Mutations in a minibinder modeled against a cytochrome c biogenesis protein

A loop cysteine, set between a valine and a tyrosine, marks the site addressed here on a cytochrome c biogenesis protein from Burkholderiales. All structures are computed rather than measured, so every effect on binding is a prediction.

Target sequence: MTKHFFRMMHTRHLFQCFIVMAFAWAAFAHAEPTLLEPDQAFQVKVQQRHNDDVTAHFTIADNYYLYRDRMRIAVKDSPGVVIQSVRFPAGIMKQDPNFGRMEIYKNGVVVNIVLKRPAGTQKVTLVTDYQGCEEKTGVCYPPMQKAHTLTLKN

Starting 64-residue binder: SELRELIREHPEIVEEMLKTGPPLAQLRIAEKYGGEDGVDWMSERQREIVRVAKRFMEILRREA

Folding the sequences together gives this model.
């Protein structure tokens, strides 16, 4: 059938198949929501405030949200550097269609990090893990991981 | 037909695919970014949605 599309063997059947295929293809294209790429939906910047105080600033696109309980901050490849504390602000509670009752962030969130480092430490690499979804469709993105290398002032 | 059986088994998911597209969008995200099919990061409901969307597209491809 598909291989012999122009043979006109059954003109009414070929026309009907073409119309059905064209309609299905058009419906498929029109039925799909427009979703942002992961890095457009969720962005993060990590900056030293002063001394050992660091902020992770998450930017969350309109109609997107991040799960509080899927956010993690860790140190990578930075001998002697540890995270002394991580403070996540209060989010909002959502009855999530995917995972039930979850605390989420919308629009943005600033996470405060306090480091402990050996004297003379000039660089740290922090890794942020996060995951979120688009709220109107319920479509979720895979977990994301970003590395942030800071040149520490002191 | 296979399509009628799929629609009978999962009417809400098929309706969403045809009207709004979320199941197809979730399938595309899982295929593009999911690695081992997203088992570790998707809920059971999301995995069912992706499975139904895959069957739907497979049936359409064979019957087109």
């Amino acid at each position: 059938m598909t291989k012999h599309f122009f043979r006109m063997m059954h003109t009414r059947h070929l026309f009907q198949c073409f119309i059905v295929m064209a309609f299905a293809w058009a419906a498929f294209a029109h039925a799909e929501p427009t979703l942002l790429e992961p890095d457009q939906a969720f962005q993060v910047k990590v900056q030293q405030r002063h001394n050992d105080d660091v902020t992770a600033h998450f930017t969350i696109a309109d109609n997107y949200y991040l799960y509080r309980d899927r956010m993690r901050i860790a140190v990578k490849d930075s001998p002697g550097v540890v995270i002394q504390s991580v403070r996540f602000p209060a989010g909002i509670m959502k009855q999530d269609p995917n995972f039930g009752r979850m605390e989420i962030y919308k629009n943005g969130v600033v996470v405060n990090i306090v480091l402990k480092r050996p004297a003379g430490t000039q660089k740290v690499t922090l890794v942020t893990d996060y995951q979120g979804c688009e709220e109107k469709t319920g479509v979720c993105y895979p977990p994301m991981q970003k590395a942030h290398t800071l040149t520490l002032k002191n | 037909s296979e399509l009628r059986e799929l629609i009978r088994e999962h009417p809400e998911i098929v309706e969403e695919m045809l009207k709004t597209g979320p199941p197809l969008a979730q399938l595309r995200i899982a295929e593009k970014y999911g690695g081992e099919d997203g088992v570790d990061w998707m809920s059971e409901r999301q995995r069912e949605i992706v499975r139904v969307a895959k069957r739907f597209m497979e049936i359409l491809r064979r019957e087109a």

Each candidate is made from the working design, the best so far, and compared with it. Mutations carry forward only where stated.

(1) L24H and R28N alter binder helix 3, where Leu24 rests on target Phe28 and Arg28 forms a salt bridge with target Glu32. As modeled, the pair appears to impair binding. No reliable pose emerges; losing the nonpolar contact, the charge pair or both may be responsible.

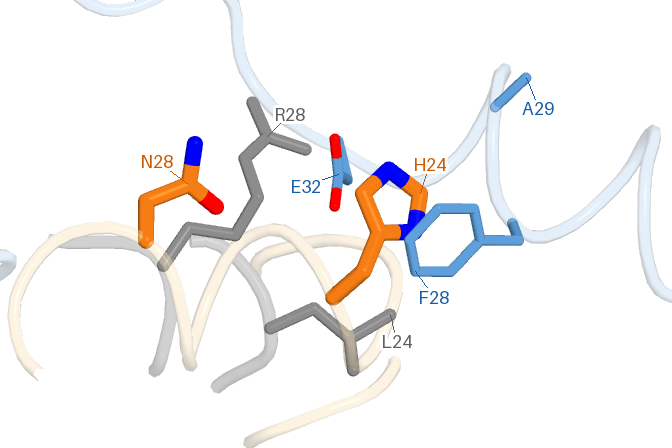
L24H and R28N overlaid on the earlier pose near target Phe28 and Glu32, with old side chains gray, new ones orange and target residues blue. Here and below, any dashes link polar atoms that lie close in one sampled model; the description keeps to bonds found in a majority of the models.

(2) Consider L18F, R28H and M57I, at positions that respectively graze target Ala31, pair with Glu32 and lie against Phe28. Predicted affinity is about the same. Binder Phe18 reaches target Phe23, while His28 and Ile57 make no lasting contact, so the new aromatic contact may offset the losses.

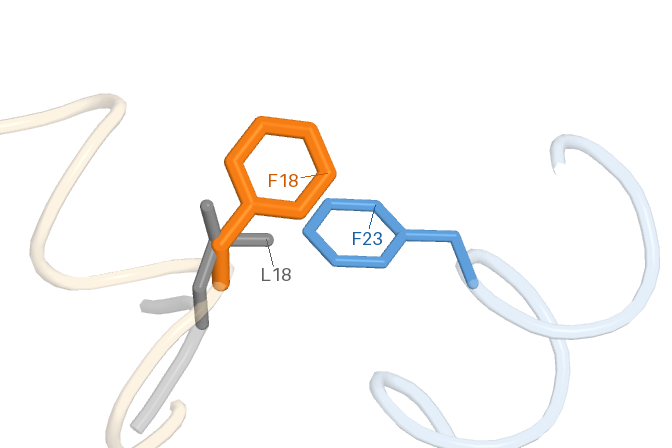
L18F beside target Phe23.

(3) G21L and A25I enlarge binder Gly21, a loop residue skimming target Ala31 and Pro33, and binder Ala25, which sits on that proline. They seem to hurt predicted binding. The complex is uncertain, but there may be little room for branched side chains here.

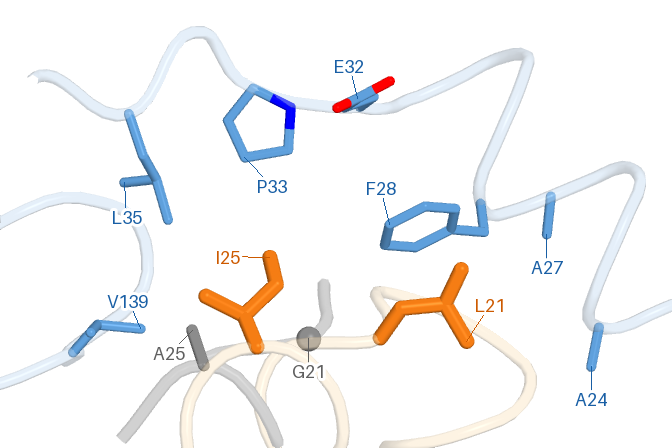
G21L and A25I among target residues including Glu32, Pro33 and Leu35.

(4) Q26R and K32E replace binder Gln26, which touches target Val139 and hydrogen-bonds to the Cys140 backbone, and binder Lys32, the salt-bridge partner of target Glu37. Modeled binding appears impaired. No dependable pose results. Plausibly, the new glutamate repels target Glu37, or arginine cannot reproduce the glutamine's fit.

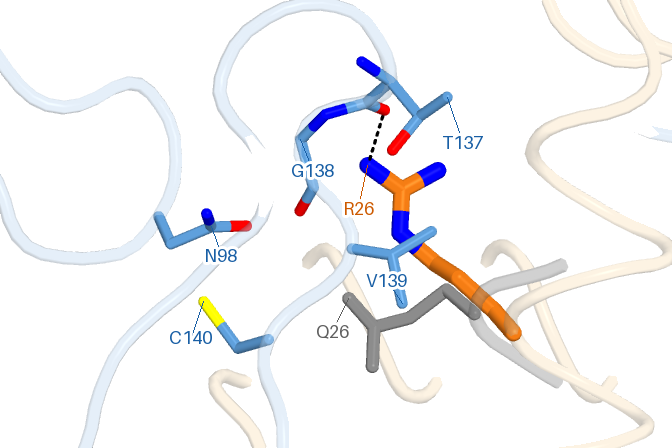
Q26R near target Asn98, Val139 and Cys140.

(5) Take L24R and M42F, where binder Leu24 meets target Phe28 and binder Met42 brushes target Phe99. Predicted affinity is lowered, and the binder's placement is unresolved. Both polar replacements of Leu24 accompany losses, suggesting a nonpolar preference, although neither is tested alone.

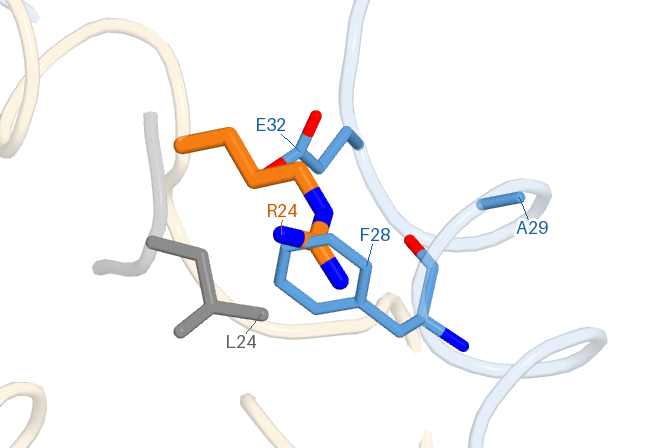
L24R overlaid on the earlier pose near target Phe28, Ala29 and Glu32.

(6) G21M and W41H change the glycine near target Pro33 and binder Trp41, which covers target Cys140 through Pro143 and hydrogen-bonds through its backbone to Gln131. The pair seems to hurt predicted binding severely. No convincing pose remains. Histidine probably cannot replace the broad indole surface, though bulk at position 21 may contribute.

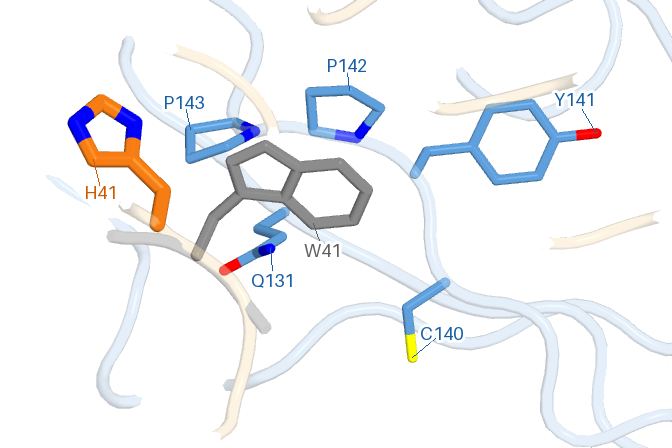
W41H with target Gln131 and Cys140 through Pro143.

(7) This candidate combines K19R, A30S and M57E. Binder Lys19 grazes target Ala31, binder Ala30 has no stable partner, and binder Met57 touches target Phe28. Modeled binding appears essentially unaffected. Of the new residues only Glu57 holds a contact, again with Phe28, suggesting that methionine is dispensable there.

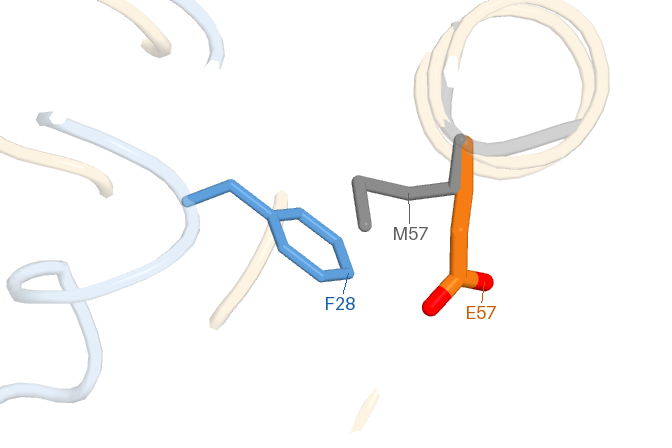
M57E beside target Phe28, with the old binder overlaid on the new pose.

(8) Consider A25G, S43K and R45M. Binder Ala25 sits on target Pro33, binder Ser43 touches target Phe99 and hydrogen-bonds to the Asn98 backbone, and binder Arg45 lacks a lasting contact. Predicted affinity is sharply lowered, with no trustworthy pose. Glycine may loosen helix 3, and lysine may be too long for the serine's place.

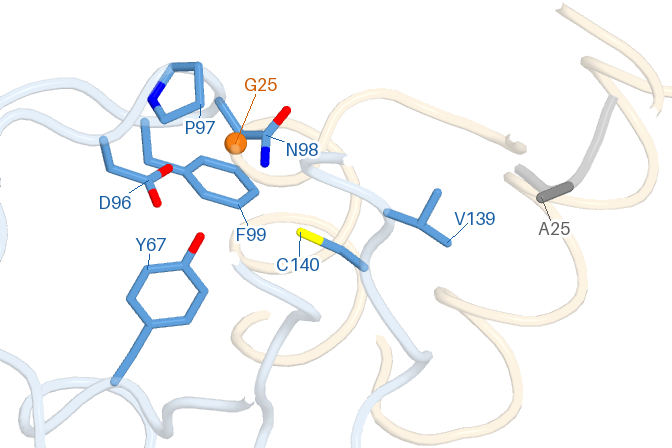
A25G overlaid on the earlier pose, with target residues including Asn98, Phe99 and Val139.

(9) G38N and D40E in a binder loop, with R51E in helix 4, replace residues that make no persistent target contact. They seem to help predicted binding, and all three enter the working design. The new side chains also lack stable partners, so contacts do not explain the gain.

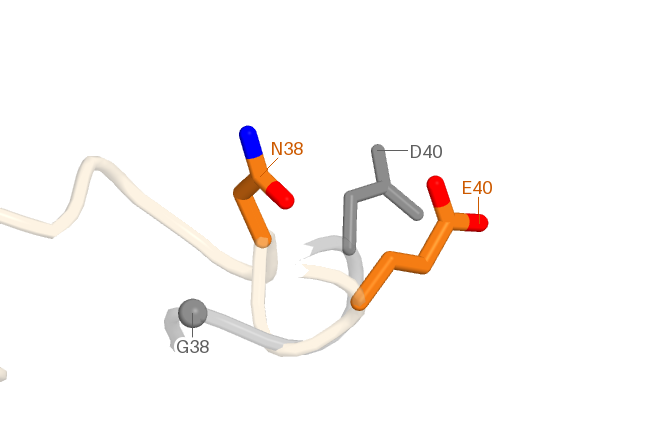
G38N and D40E, with the old binder overlaid on the new pose and no target residue close enough to draw.

(10) A25G, M42K and S43N alter binder residues that respectively rest on target Pro33, brush Phe99, and contact Asn98 and Phe99. Modeled binding appears greatly impaired. The pose is uncertain. As in candidate 8, Ala25 and Ser43 change together, so their contributions cannot be separated.

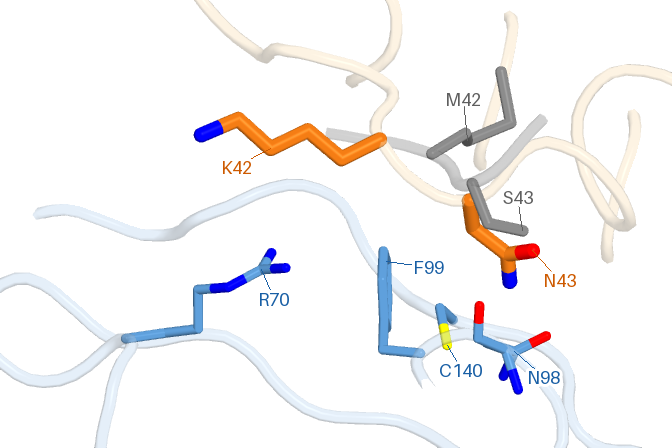
S43N and M42K overlaid on the earlier pose near target Arg70, Asn98 and Phe99.

(11) Take T20Y, R28N and S43I. Binder Thr20 skims target Ala31 through Pro33, while Arg28 and Ser43 engage target Glu32 and the Asn98–Phe99 pair, respectively. Predicted affinity falls steeply. No reliable complex emerges, perhaps because a salt bridge is removed while two small residues grow.

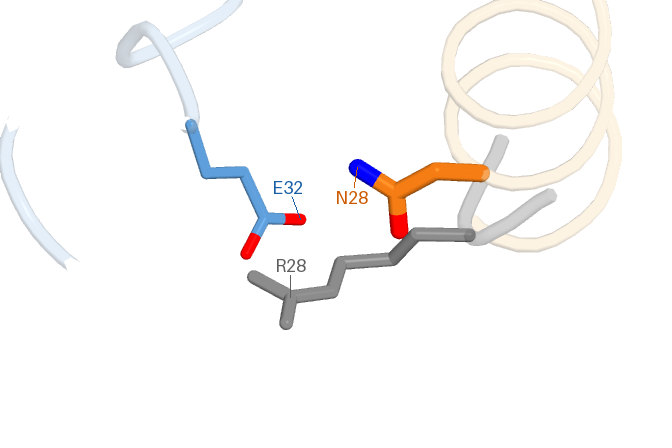
R28N overlaid on the earlier pose beside target Glu32.

(12) M17I in helix 2, with E44P and L60R in helix 4, changes binder positions without stable target partners. The set seems to help predicted binding and is carried forward. No lasting contacts appear at these positions to explain it. Proline may suit the start of helix 4, but its effect is not isolated.

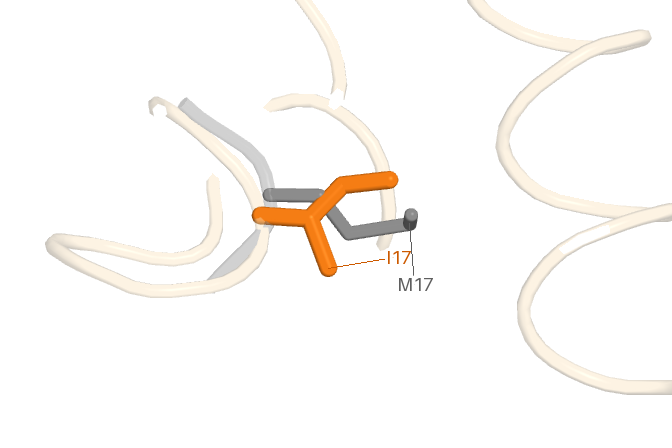
M17I, with no target residue close enough to draw.

(13) Q26V and I29M replace the glutamine bonded to target Cys140 and the isoleucine nestled against target Leu35, Val139 and Tyr141. The pair appears to impair modeled binding severely, leaving no credible pose. Valine cannot form a side-chain hydrogen bond, and flexible methionine may fill the nonpolar patch less well.

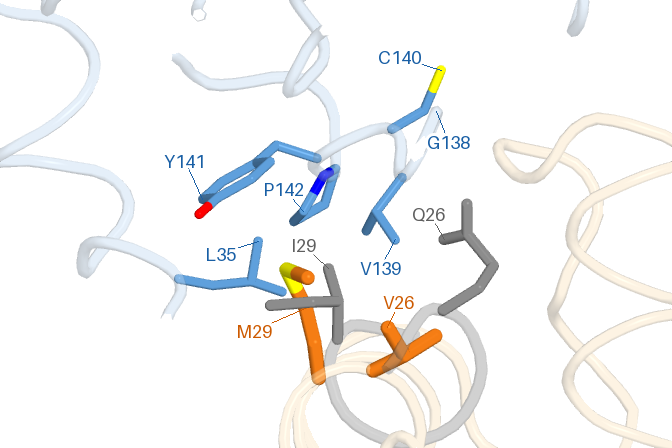
Q26V and I29M near target Leu35, Val139, Cys140 and Tyr141.

(14) Consider E16D and P22A. Binder Glu16 has no regular partner, and Pro22 begins helix 3 against target Thr137. Predicted affinity is raised, and both mutations join the working design. Ala22 keeps the contact and Asp16 gains none. Binder Trp41 loses its hydrogen bond to target Gln131, and binder Ser43 its packing against target Asn98, so the contacts leave the improvement unexplained.

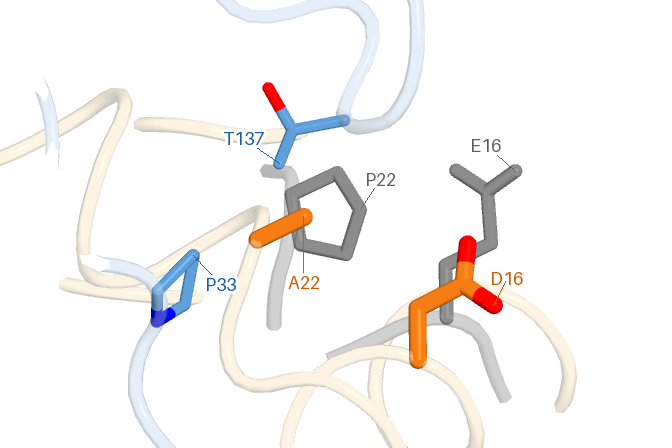
P22A and E16D with target Pro33 and Thr137.

(15) K32N and S43Q replace the lysine paired with target Glu37 and the serine that bonds to target Asn98 and touches Phe99. They seem to hurt predicted binding. Binder Gln43 still touches Phe99, but the salt bridge and the serine's hydrogen bond disappear, as does the bond from binder Tyr33 to Glu37. These polar losses probably outweigh a new contact between binder Arg60 and target Phe28.

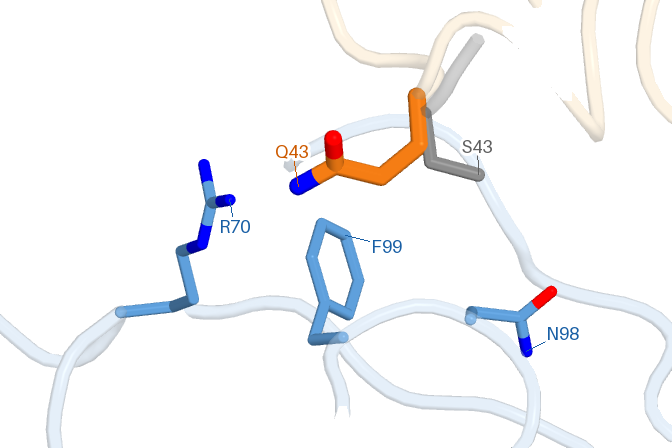
S43Q near target Arg70, Asn98 and Phe99.

(16) E31L, F56Y and R62K are modeled together; of the original binder residues, only Phe56 holds a contact, with target Phe28. Predicted binding appears little changed. None of the replacements engages the target consistently, suggesting that this aromatic contact contributes little.

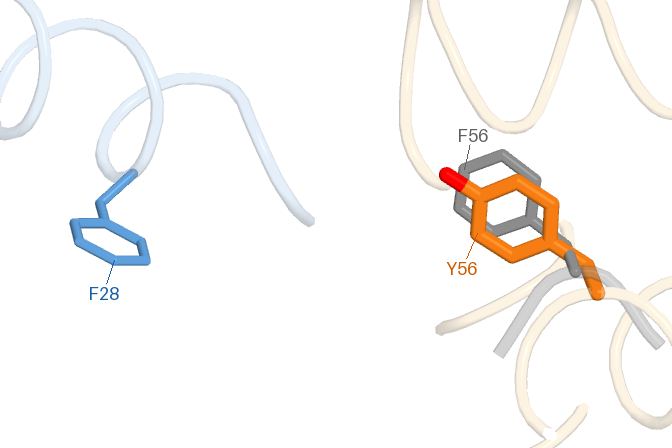
F56Y beside target Phe28.

(17) Take E36P and E63L, at a binder loop position without a stable partner and a helix 4 position grazing target Trp25. Predicted affinity is neither clearly raised nor lowered. Neither new residue makes a lasting contact, consistent with peripheral roles.

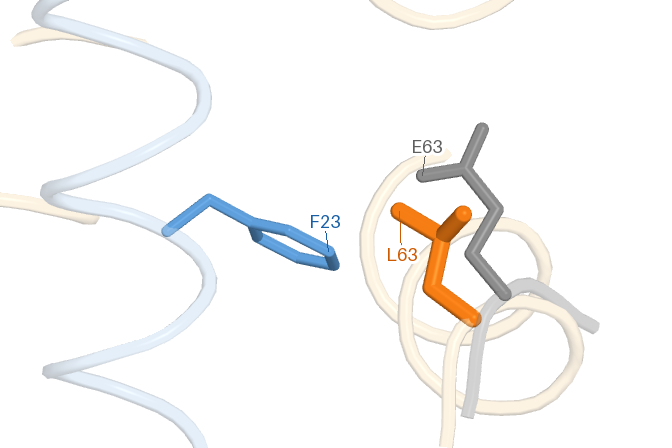
E63L with target Phe23, the old binder overlaid on the new pose.

The best design overall is candidate 14, which carries E16D, M17I, P22A, G38N, D40E, E44P, R51E and L60R. It is predicted to bind far better than the starting design, and its interface is modeled with confidence.

Final sequence: SELRELIREHPEIVEDILKTGAPLAQLRIAEKYGGEDNVEWMSPRQREIVEVAKRFMEIRRREA

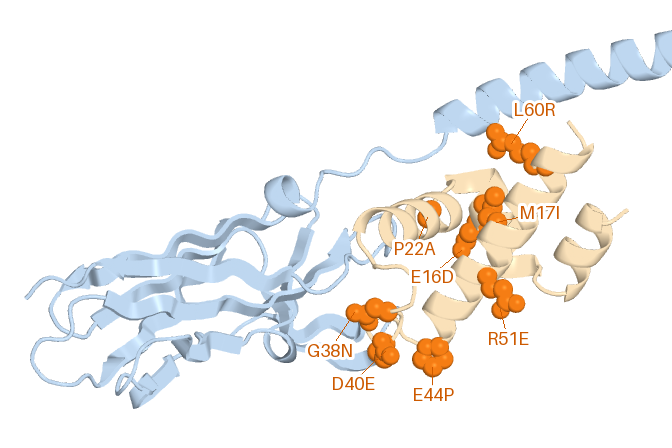
The final complex, with the target pale blue, the binder pale orange and side chains that differ from the start as orange spheres.

The predictions favor a binder whose helix 3 offers a small Ala25 to target Pro33, a hydrogen-bonding Gln26 to the target Cys140 backbone, and a branched, nonpolar Ile29 to target Leu35, Val139 and Tyr141. Positive side chains at binder positions 28 and 32 complement target Glu32 and Glu37, with binder Tyr33 also bonding to Glu37, although one candidate loses Arg28 without net cost. Beyond that helix, a broad aromatic at binder position 41 covers target Cys140 through Pro143, while the binder's small, polar Ser43 and its Gln46 hydrogen-bond to target Asn98. Tyr33 and Gln46 are never varied.

The predictions disfavor combinations that add bulk at binder positions 21, 25 or 43, put glycine at 25, make 24 polar, or replace Gln26, Ile29, Lys32 or Trp41. Because mutations always come in groups, these individual preferences remain inferences. The predicted gains come from keeping the central residues and changing positions at the edge of the interface or away from it.